# Side-chain swaps in an antibody Fv against an archaeal ArsR family regulator

Target, an ArsR family transcriptional regulator from Archaea (residues unprefixed): MSIEIDDDIIRKISELFLHSDAIKLLIALYGKEMALVSVAEEIAGKYAISILVKLKLARLYKVNRTIVIALTDKGRNISRAVWEIYSMWKGVKHATQAT

Starting Fv (heavy chain H: and light chain L:, each numbered sequentially): VH: EVQLQQSGPELVKPGASVKMSCKASGYTSTNSYMHWVKQKPGQGLEWIGYINLRYGNTKYNEKFKGKATLTSDKSSSTAYMELSSLTSEDSAVYYCARDGSDEYWGQGTLVTVSA VL: DIVMTQSPATLSVTPGDRVSLSCRASQSDVYFLHWYRQKSHESPRLLIKYAIISVSGIPSRFSGSGSGSDFTLSINSVEPEDVGVYYCQNFLEFILTFGSGTKLEIK

Co-folded model of the target and the binder:
Amino acid sequence: MSIEIDDDIIRKISELFLHSDAIKLLIALYGKEMALVSVAEEIAGKYAISILVKLKLARLYKVNRTIVIALTDKGRNISRAVWEIYSMWKGVKHATQAT
Amino acid sequence: EVQLQQSGPELVKPGASVKMSCKASGYTSTNSYMHWVKQKPGQGLEWIGYINLRYGNTKYNEKFKGKATLTSDKSSSTAYMELSSLTSEDSAVYYCARDGSDEYWGQGTLVTVSA
Amino acid sequence: DIVMTQSPATLSVTPGDRVSLSCRASQSDVYFLHWYRQKSHESPRLLIKYAIISVSGIPSRFSGSGSGSDFTLSINSVEPEDVGVYYCQNFLEFILTFGSGTKLEIK
Repeated sequence: MSIEIDDDIIRKISELFLHSDAIKLLIALYGKEMALVSVAEEIAGKYAISILVKLKLARLYKVNRTIVIALTDKGRNISRAVWEIYSMWKGVKHATQAT
Repeated sequence: EVQLQQSGPELVKPGASVKMSCKASGYTSTNSYMHWVKQKPGQGLEWIGYINLRYGNTKYNEKFKGKATLTSDKSSSTAYMELSSLTSEDSAVYYCARDGSDEYWGQGTLVTVSA
Repeated sequence: DIVMTQSPATLSVTPGDRVSLSCRASQSDVYFLHWYRQKSHESPRLLIKYAIISVSGIPSRFSGSGSGSDFTLSINSVEPEDVGVYYCQNFLEFILTFGSGTKLEIK
């Protein structure tokens, strides 16, 4: 029995995880409707923004005299998964013994 | 305050190689990409490529593949660019630049290729 | 490959004039467009990012506008210190592309 795995999806996953700044931005945007692009840039830099837009995990919107970034539906799902991975490592690393 | 300090001017002969440096000082923890840009006298800016100072991965403008080699030393926060097989077309000021909310440029390294 | 076309190549003005510098991208939906000024014998300095967002510490007389493929840098009252070459720059997929520049002169 063989399992077919889409290599293009694997390449996208690999590209995302090669960039820790993109991962940081995904976690920071998790649960938010949108954020100012200036705030996102201060958190993770323009490279993180560019990666999320390229991978269609986020979009930029011009609103009056500012630019905002918002996660796509896929971006929200992936950001939740990434946040869960982050939380598992944080909890294992130096968690209190009560948990 | 972040500063990018580049190595001094170079006078070199055709066919030789030159290696220049760009040292970052101050707080640089949020962005790890260092770009290199060429500017011939009286001309515009031309992107050479970048190196990620944390992971060492690079990307080059196709025009500069085989001409420029980007490396870094994480322990000293220093990026390097080596130019090989120099010709008069390589005579220029070379800038390093770091992006972010506070974009930073080095002062430039003048390379003069003279027979 | 994206091409950034700037016009005019040179602009000669009197202090106090209002000026506009044009940048046209060969592709649409460009949001990662930045404006730089380079004074003589200096490194470029970022003025505007994301086409419209002023960098902290940049004089308020500088503003950016436009979207898609057509972008403008405006200086609403030119000062003598504004002499230099102005570049638009696109950042796409980690590739930096600079326009040819507009030289601003005081006559």

Every structure and binding outcome here comes from a computed prediction, not a measurement.

## 1. H:Y33M and H:Y55F

The starting Fv is the first template, the best design so far. Its H:Tyr33 hydrogen-bonds to target His19 and rests against Tyr47, while H:Tyr55 hydrogen-bonds to Ser20. The candidate is predicted to bind far more weakly and is dropped. Both swaps remove polar groups, which may matter, but the complex cannot be modelled reliably enough to show a cause.

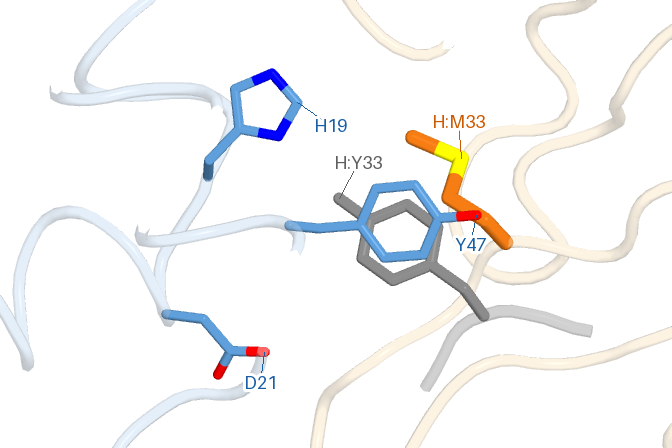
H:Y33M is shown with the old side chain in gray, the new one in orange, and target His19, Asp21 and Tyr47 in blue. Each close-up shows one of several predicted models, with close polar atoms joined by dashes; the description keeps to bonds found in a majority of the models.

## 2. H:S101N

H:Ser101 in CDR-H3 only grazes Glu41 and Glu42. Predicted binding is essentially unchanged, so the template stays. Asparagine also brushes Gly45, but probably remains too peripheral to contribute.

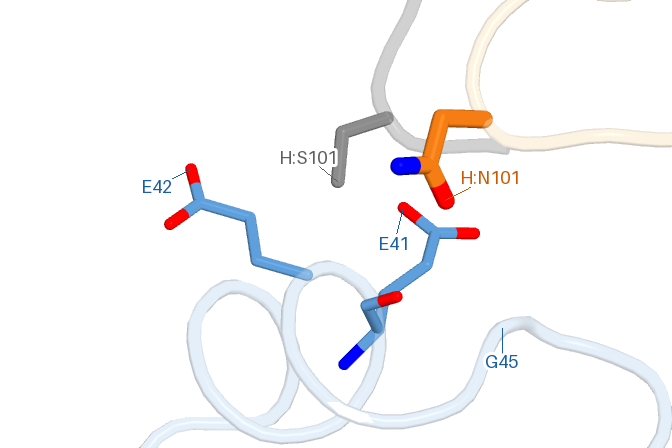
H:S101N is shown beside target Glu41, Glu42 and Gly45.

## 3. L:V30D and L:F94Y

L:Val30 in CDR-L1 makes no lasting contact, while L:Phe94 in CDR-L3 lies against His19, Tyr47 and Ile51. The pair is predicted to stabilize the complex, and this candidate becomes the template. L:Tyr94 keeps the ring contacts and adds hydrogen bonds to His19 and Asp21, whereas L:Asp30 just reaches Val53. The new hydroxyl offers a plausible explanation, although neither swap is tested alone.

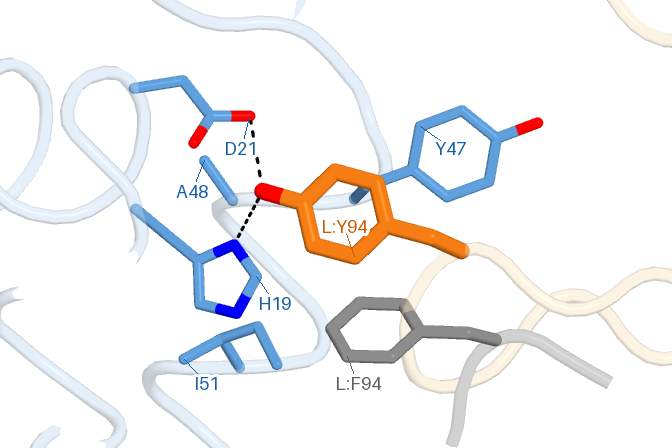
L:F94Y is shown among target His19, Asp21, Tyr47 and Ile51.

## 4. L:F32L

L:Phe32 in CDR-L1 covers Ile49, Ser50, Val53 and Leu60. The modelled interaction gets stronger, and the swap is carried forward. Leucine gives up Ile49, but L:Asp30 gains a hydrogen bond to the Leu60 backbone and L:Tyr31 reaches Tyr61 and Lys62. The smaller hydrophobic side chain probably lets the loop settle against the target's strand.

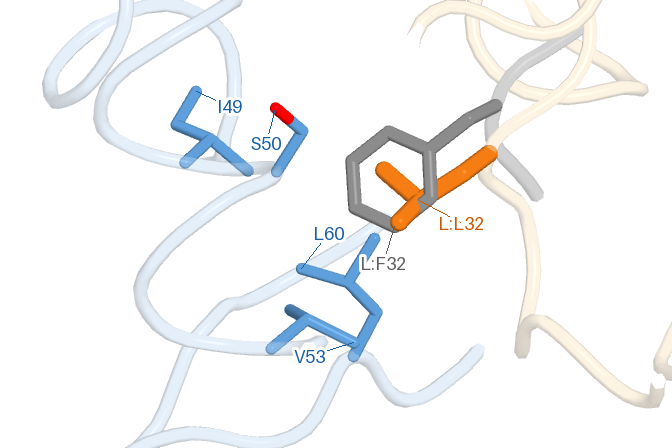
L:F32L is shown with target Ile49, Ser50, Val53 and Leu60.

## 5. H:Y55N and L:L92K

H:Tyr55 in CDR-H2 now only skims Ser20, and L:Leu92 in CDR-L3 leans on Lys54. The predicted effect is neutral, and neither swap is kept. H:Asn55 has no persistent partner, L:Lys92 lightly touches Ser50, and L:Asp30 loses its bond to Leu60. The contacts given up appear to carry little weight.

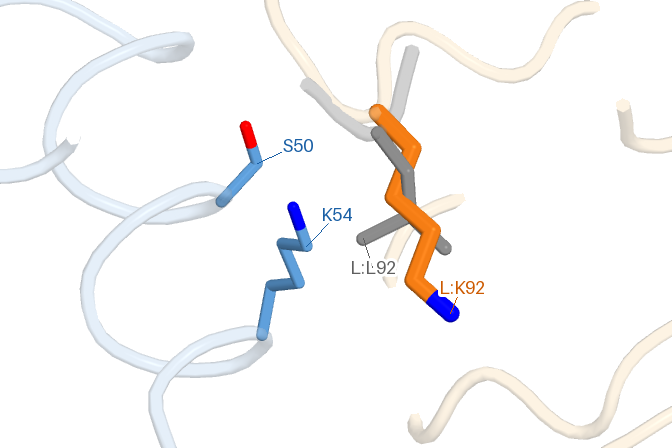
L:L92K is shown near target Ser50 and Lys54.

## 6. H:Y33F and L:Y50K

H:Tyr33 in CDR-H1 contacts Tyr47. L:Tyr50 in CDR-L2 sits against Val37, Glu41 and Ile49 and hydrogen-bonds to Glu41. These swaps are predicted to destabilize the complex severely and are discarded. No dependable binding geometry emerges. Lysine may be a poor substitute for a ring on this partly hydrophobic patch, but the loss of the H:Tyr33 hydroxyl could also contribute.

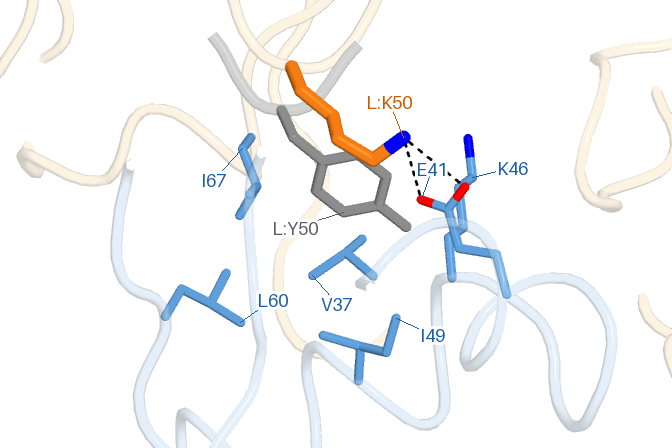
L:Y50K is shown with target residues including Val37, Glu41, Lys46 and Ile49.

## 7. H:Y33W and L:H34K

H:Tyr33 rests on Tyr47, and L:His34 in CDR-L1 scarcely reaches Lys46. The candidate is predicted to bind more weakly, leaving the template in place. Tryptophan retains the Tyr47 contact, but L:Lys34 presses against the similarly charged Lys46. The H:Glu103–Lys46 and L:Lys49–Glu41 salt bridges disappear, although H:Asp99 forms one with Lys46. Repulsion is a likely cause, though the tryptophan's share is unknown.

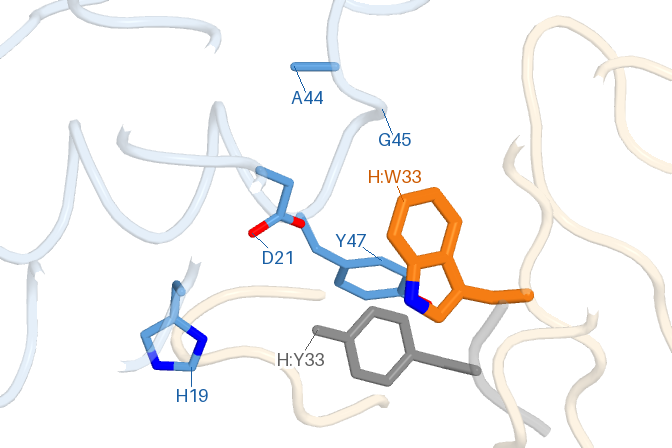
H:Y33W is shown near target His19, Asp21 and Tyr47.

## 8. H:Y55G and L:L96Y

H:Tyr55 has a glancing contact with Ser20, and L:Leu96 in CDR-L3 adjoins Tyr47. The modelled interaction holds steady, and the template is retained. Glycine makes no regular contact, while L:Tyr96 meets Lys46. Tyr47 loses contacts with H:His35 and H:Asp99 but gains packing and a hydrogen bond from H:Tyr50, so the exchanges may cancel.

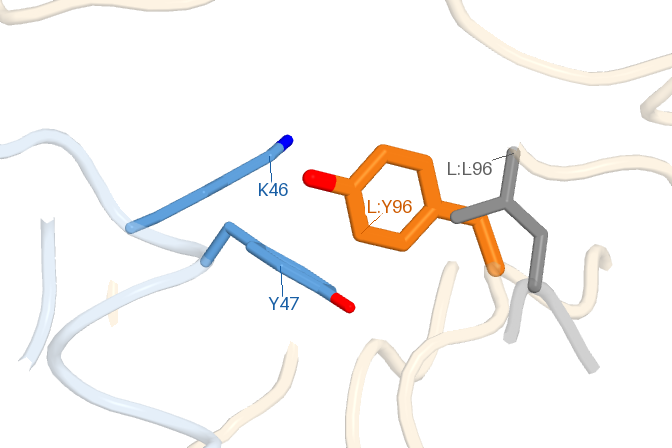
L:L96Y is shown beside target Lys46 and Tyr47.

## 9. L:I53F and L:E93Q

L:Ile53 in CDR-L2 touches Ile67. L:Glu93 in CDR-L3 forms a salt bridge with Lys54 but lies near the acidic Glu15. The predicted effect is negative, so both swaps are set aside. L:Phe53 extends to Val37 and Thr66, while L:Ile52 loses Thr66. L:Gln93 trades the salt bridge for a hydrogen bond to Glu15 and contact with Ile51. Crowding by the ring or a poorly compensated loss of charge pairing could be responsible.

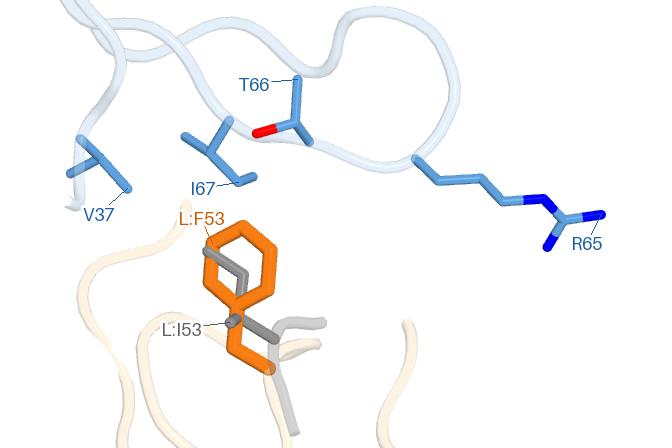
L:I53F is shown with target Val37, Arg65, Thr66 and Ile67.

## 10. L:D30E and L:Y31P

L:Asp30 contacts Val53 and Leu60, pairs with Arg59 and bonds to the Leu60 backbone. L:Tyr31 spans Leu60, Tyr61, Lys62 and Ile67. The modelled interaction gets weaker, and the template stands. Glutamate preserves both polar links, but proline reaches only Leu60. Reduced coverage of the strands is the likeliest reason, though the swaps are not separated.

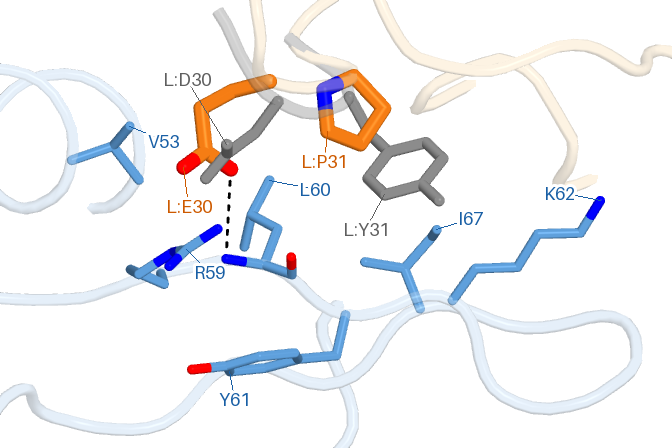
L:D30E and L:Y31P are shown with target Val53, Arg59, Leu60, Tyr61, Lys62 and Ile67.

## 11. L:I52V

L:Ile52 in CDR-L2 meets Lys62, Arg65, Thr66 and Ile67. The candidate is predicted to bind about as tightly as the template and is not adopted. Valine touches only Ile67, suggesting that the other contacts add little.

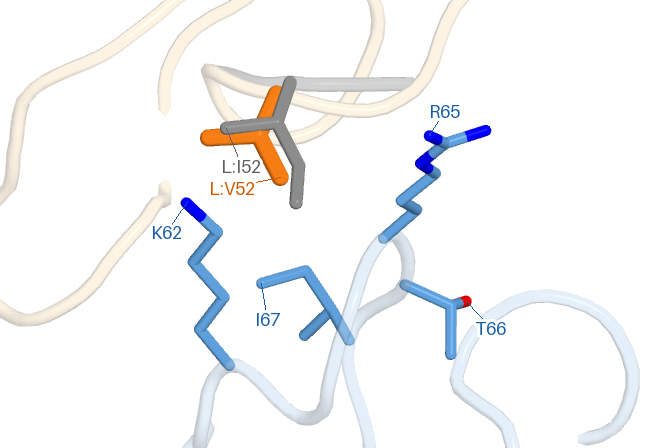
L:I52V is shown near target Lys62, Arg65, Thr66 and Ile67.

## 12. H:Y33R and L:Y94W

H:Tyr33 lies on Tyr47. L:Tyr94 nestles among His19, Asp21, Tyr47 and Ile51, hydrogen-bonding to Asp21. Predicted stability hardly moves, so the template remains. L:Trp94 loses Asp21 and reaches Glu15, while H:Arg33 keeps Tyr47, bonds to His19 and forms a salt bridge with Asp21. Arginine may take over the polar role of L:Tyr94.

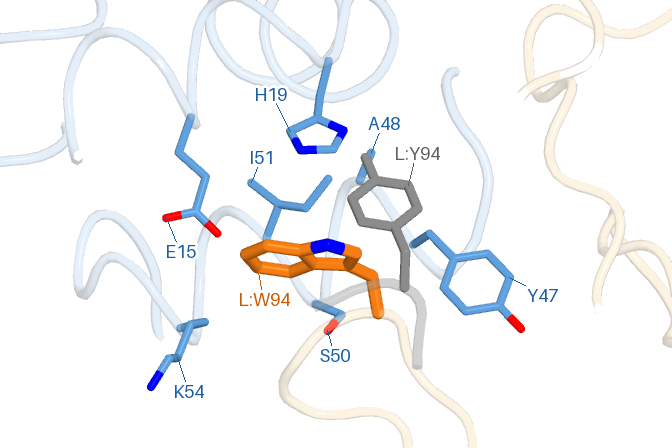
L:Y94W is shown among target Glu15, His19, Tyr47 and Ile51.

## 13. H:D99S and L:E93D

H:Asp99 in CDR-H3 abuts Lys46 and Tyr47, and L:Glu93 pairs with Lys54 near Glu15. This candidate is predicted to bind more tightly and becomes the template. H:Ser99 keeps both contacts, and H:Glu103 now packs against Lys46. L:Asp93, still near Glu15, retains the salt bridge and adds an Ile51 contact and a backbone hydrogen bond to Ser50. The shorter side chains may together allow a closer fit to the helix.

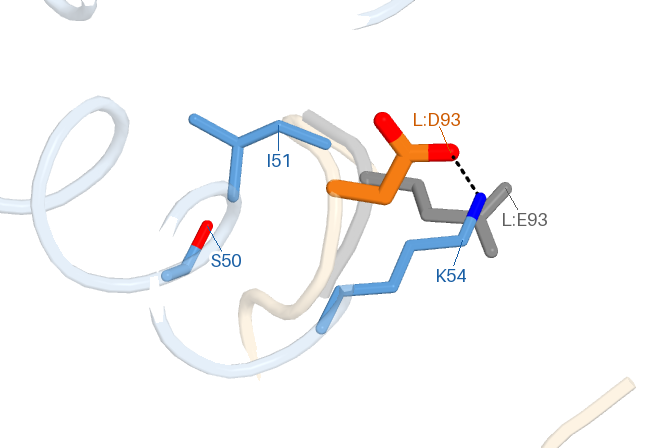
L:E93D is shown with target Ser50, Ile51 and Lys54.

## 14. L:I52L and L:Y94W

L:Ile52 contacts Lys62, Thr66 and Ile67, while L:Tyr94 bonds to Asp21 and touches His19, Tyr47 and Ile51. The predicted effect is strongly negative, and the candidate is rejected. Leucine loses Thr66, and tryptophan gains Glu15 but loses His19 and Asp21. L:Asp30, L:Tyr31 and L:Phe91 each shed a packing contact too. Unlike candidate 12, this one has no H:Arg33 to engage Asp21, which may explain the difference, although leucine could also disturb the fit.

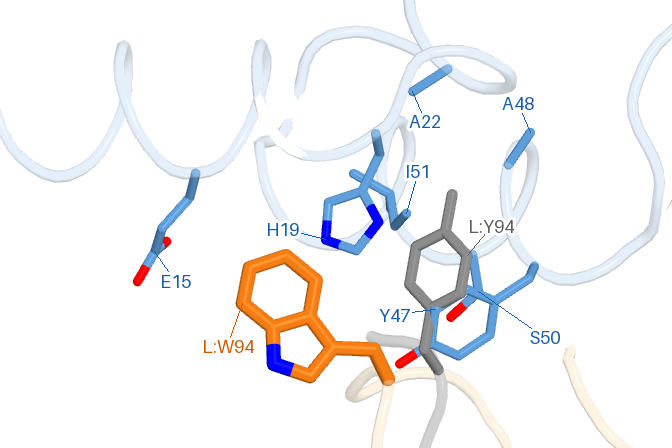
L:Y94W is shown near target Glu15, His19, Ala22, Tyr47 and Ile51.

## 15. L:F91W and L:D93Y

L:Phe91 in CDR-L3 lies along Lys46, Tyr47 and Ser50, and L:Asp93 touches Ile51 and pairs with Lys54. Modelled binding stays about the same, so neither swap is taken up. L:Trp91 adds a hydrogen bond to the Lys46 backbone. L:Tyr93 loses the salt bridge but bonds to Glu15 and reaches His19. Elsewhere, H:Ser99 gains hydrogen bonds while H:Tyr33 loses one, and gains and losses seem to balance.

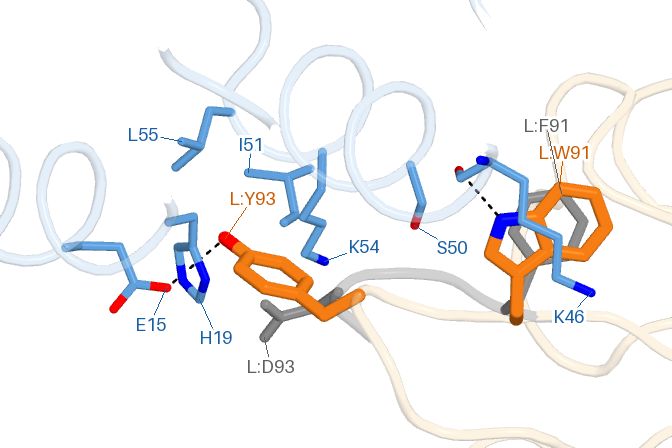
L:D93Y and L:F91W are shown with target Glu15, His19, Lys46, Ser50, Ile51 and Lys54.

## The resulting design and what the predictions favor

Candidate 13 is the best overall, carrying H:D99S, L:V30D, L:F32L, L:E93D and L:F94Y. Its interface is modelled with confidence, and it is predicted to bind far more tightly than the starting Fv.

Final sequence: VH: EVQLQQSGPELVKPGASVKMSCKASGYTSTNSYMHWVKQKPGQGLEWIGYINLRYGNTKYNEKFKGKATLTSDKSSSTAYMELSSLTSEDSAVYYCARSGSDEYWGQGTLVTVSA VL: DIVMTQSPATLSVTPGDRVSLSCRASQSDDYLLHWYRQKSHESPRLLIKYAIISVSGIPSRFSGSGSGSDFTLSINSVEPEDVGVYYCQNFLDYILTFGSGTKLEIK

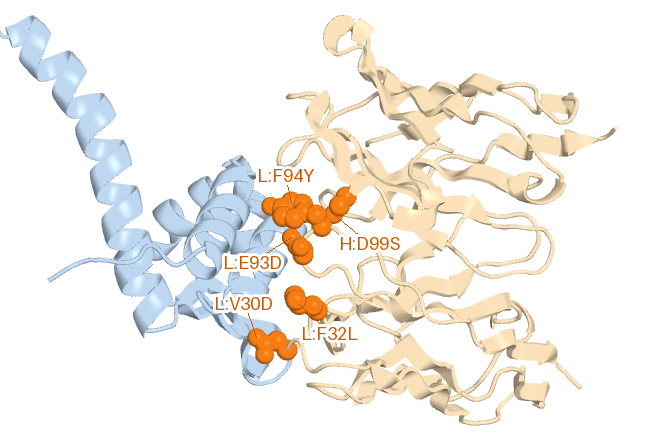
The whole final complex is shown with the target in pale blue, the binder in pale orange and the changed side chains as orange spheres.

The predictions favor a binder that surrounds the target helix from Lys46 to Lys54. H:Tyr33, H:His35, L:Phe91 and L:Tyr94 enclose Tyr47 with rings, while H:Glu103 and L:Asp93 pair with the two lysines. Short side chains at H:99 and L:93 are favored as a pair, though L:93 need not be acidic when other contacts compensate. Asp21 appears to need a polar partner, supplied by L:Tyr94 or possibly H:Arg33.

Toward the target's strands, the models favor leucine over phenylalanine at L:32, a broad ring at L:31 and a hydrogen-bonding acid at L:30, with L:Tyr50 holding nearby Glu41. H:55, H:101 and L:92 look more tolerant, and L:52 accepts valine.

The changes to avoid are all inferred from paired swaps: a positive charge beside Lys46, lysine at L:50, proline at L:31, extra bulk at L:53, a purely nonpolar side chain at H:33, and tryptophan at L:94 when nothing else engages Asp21.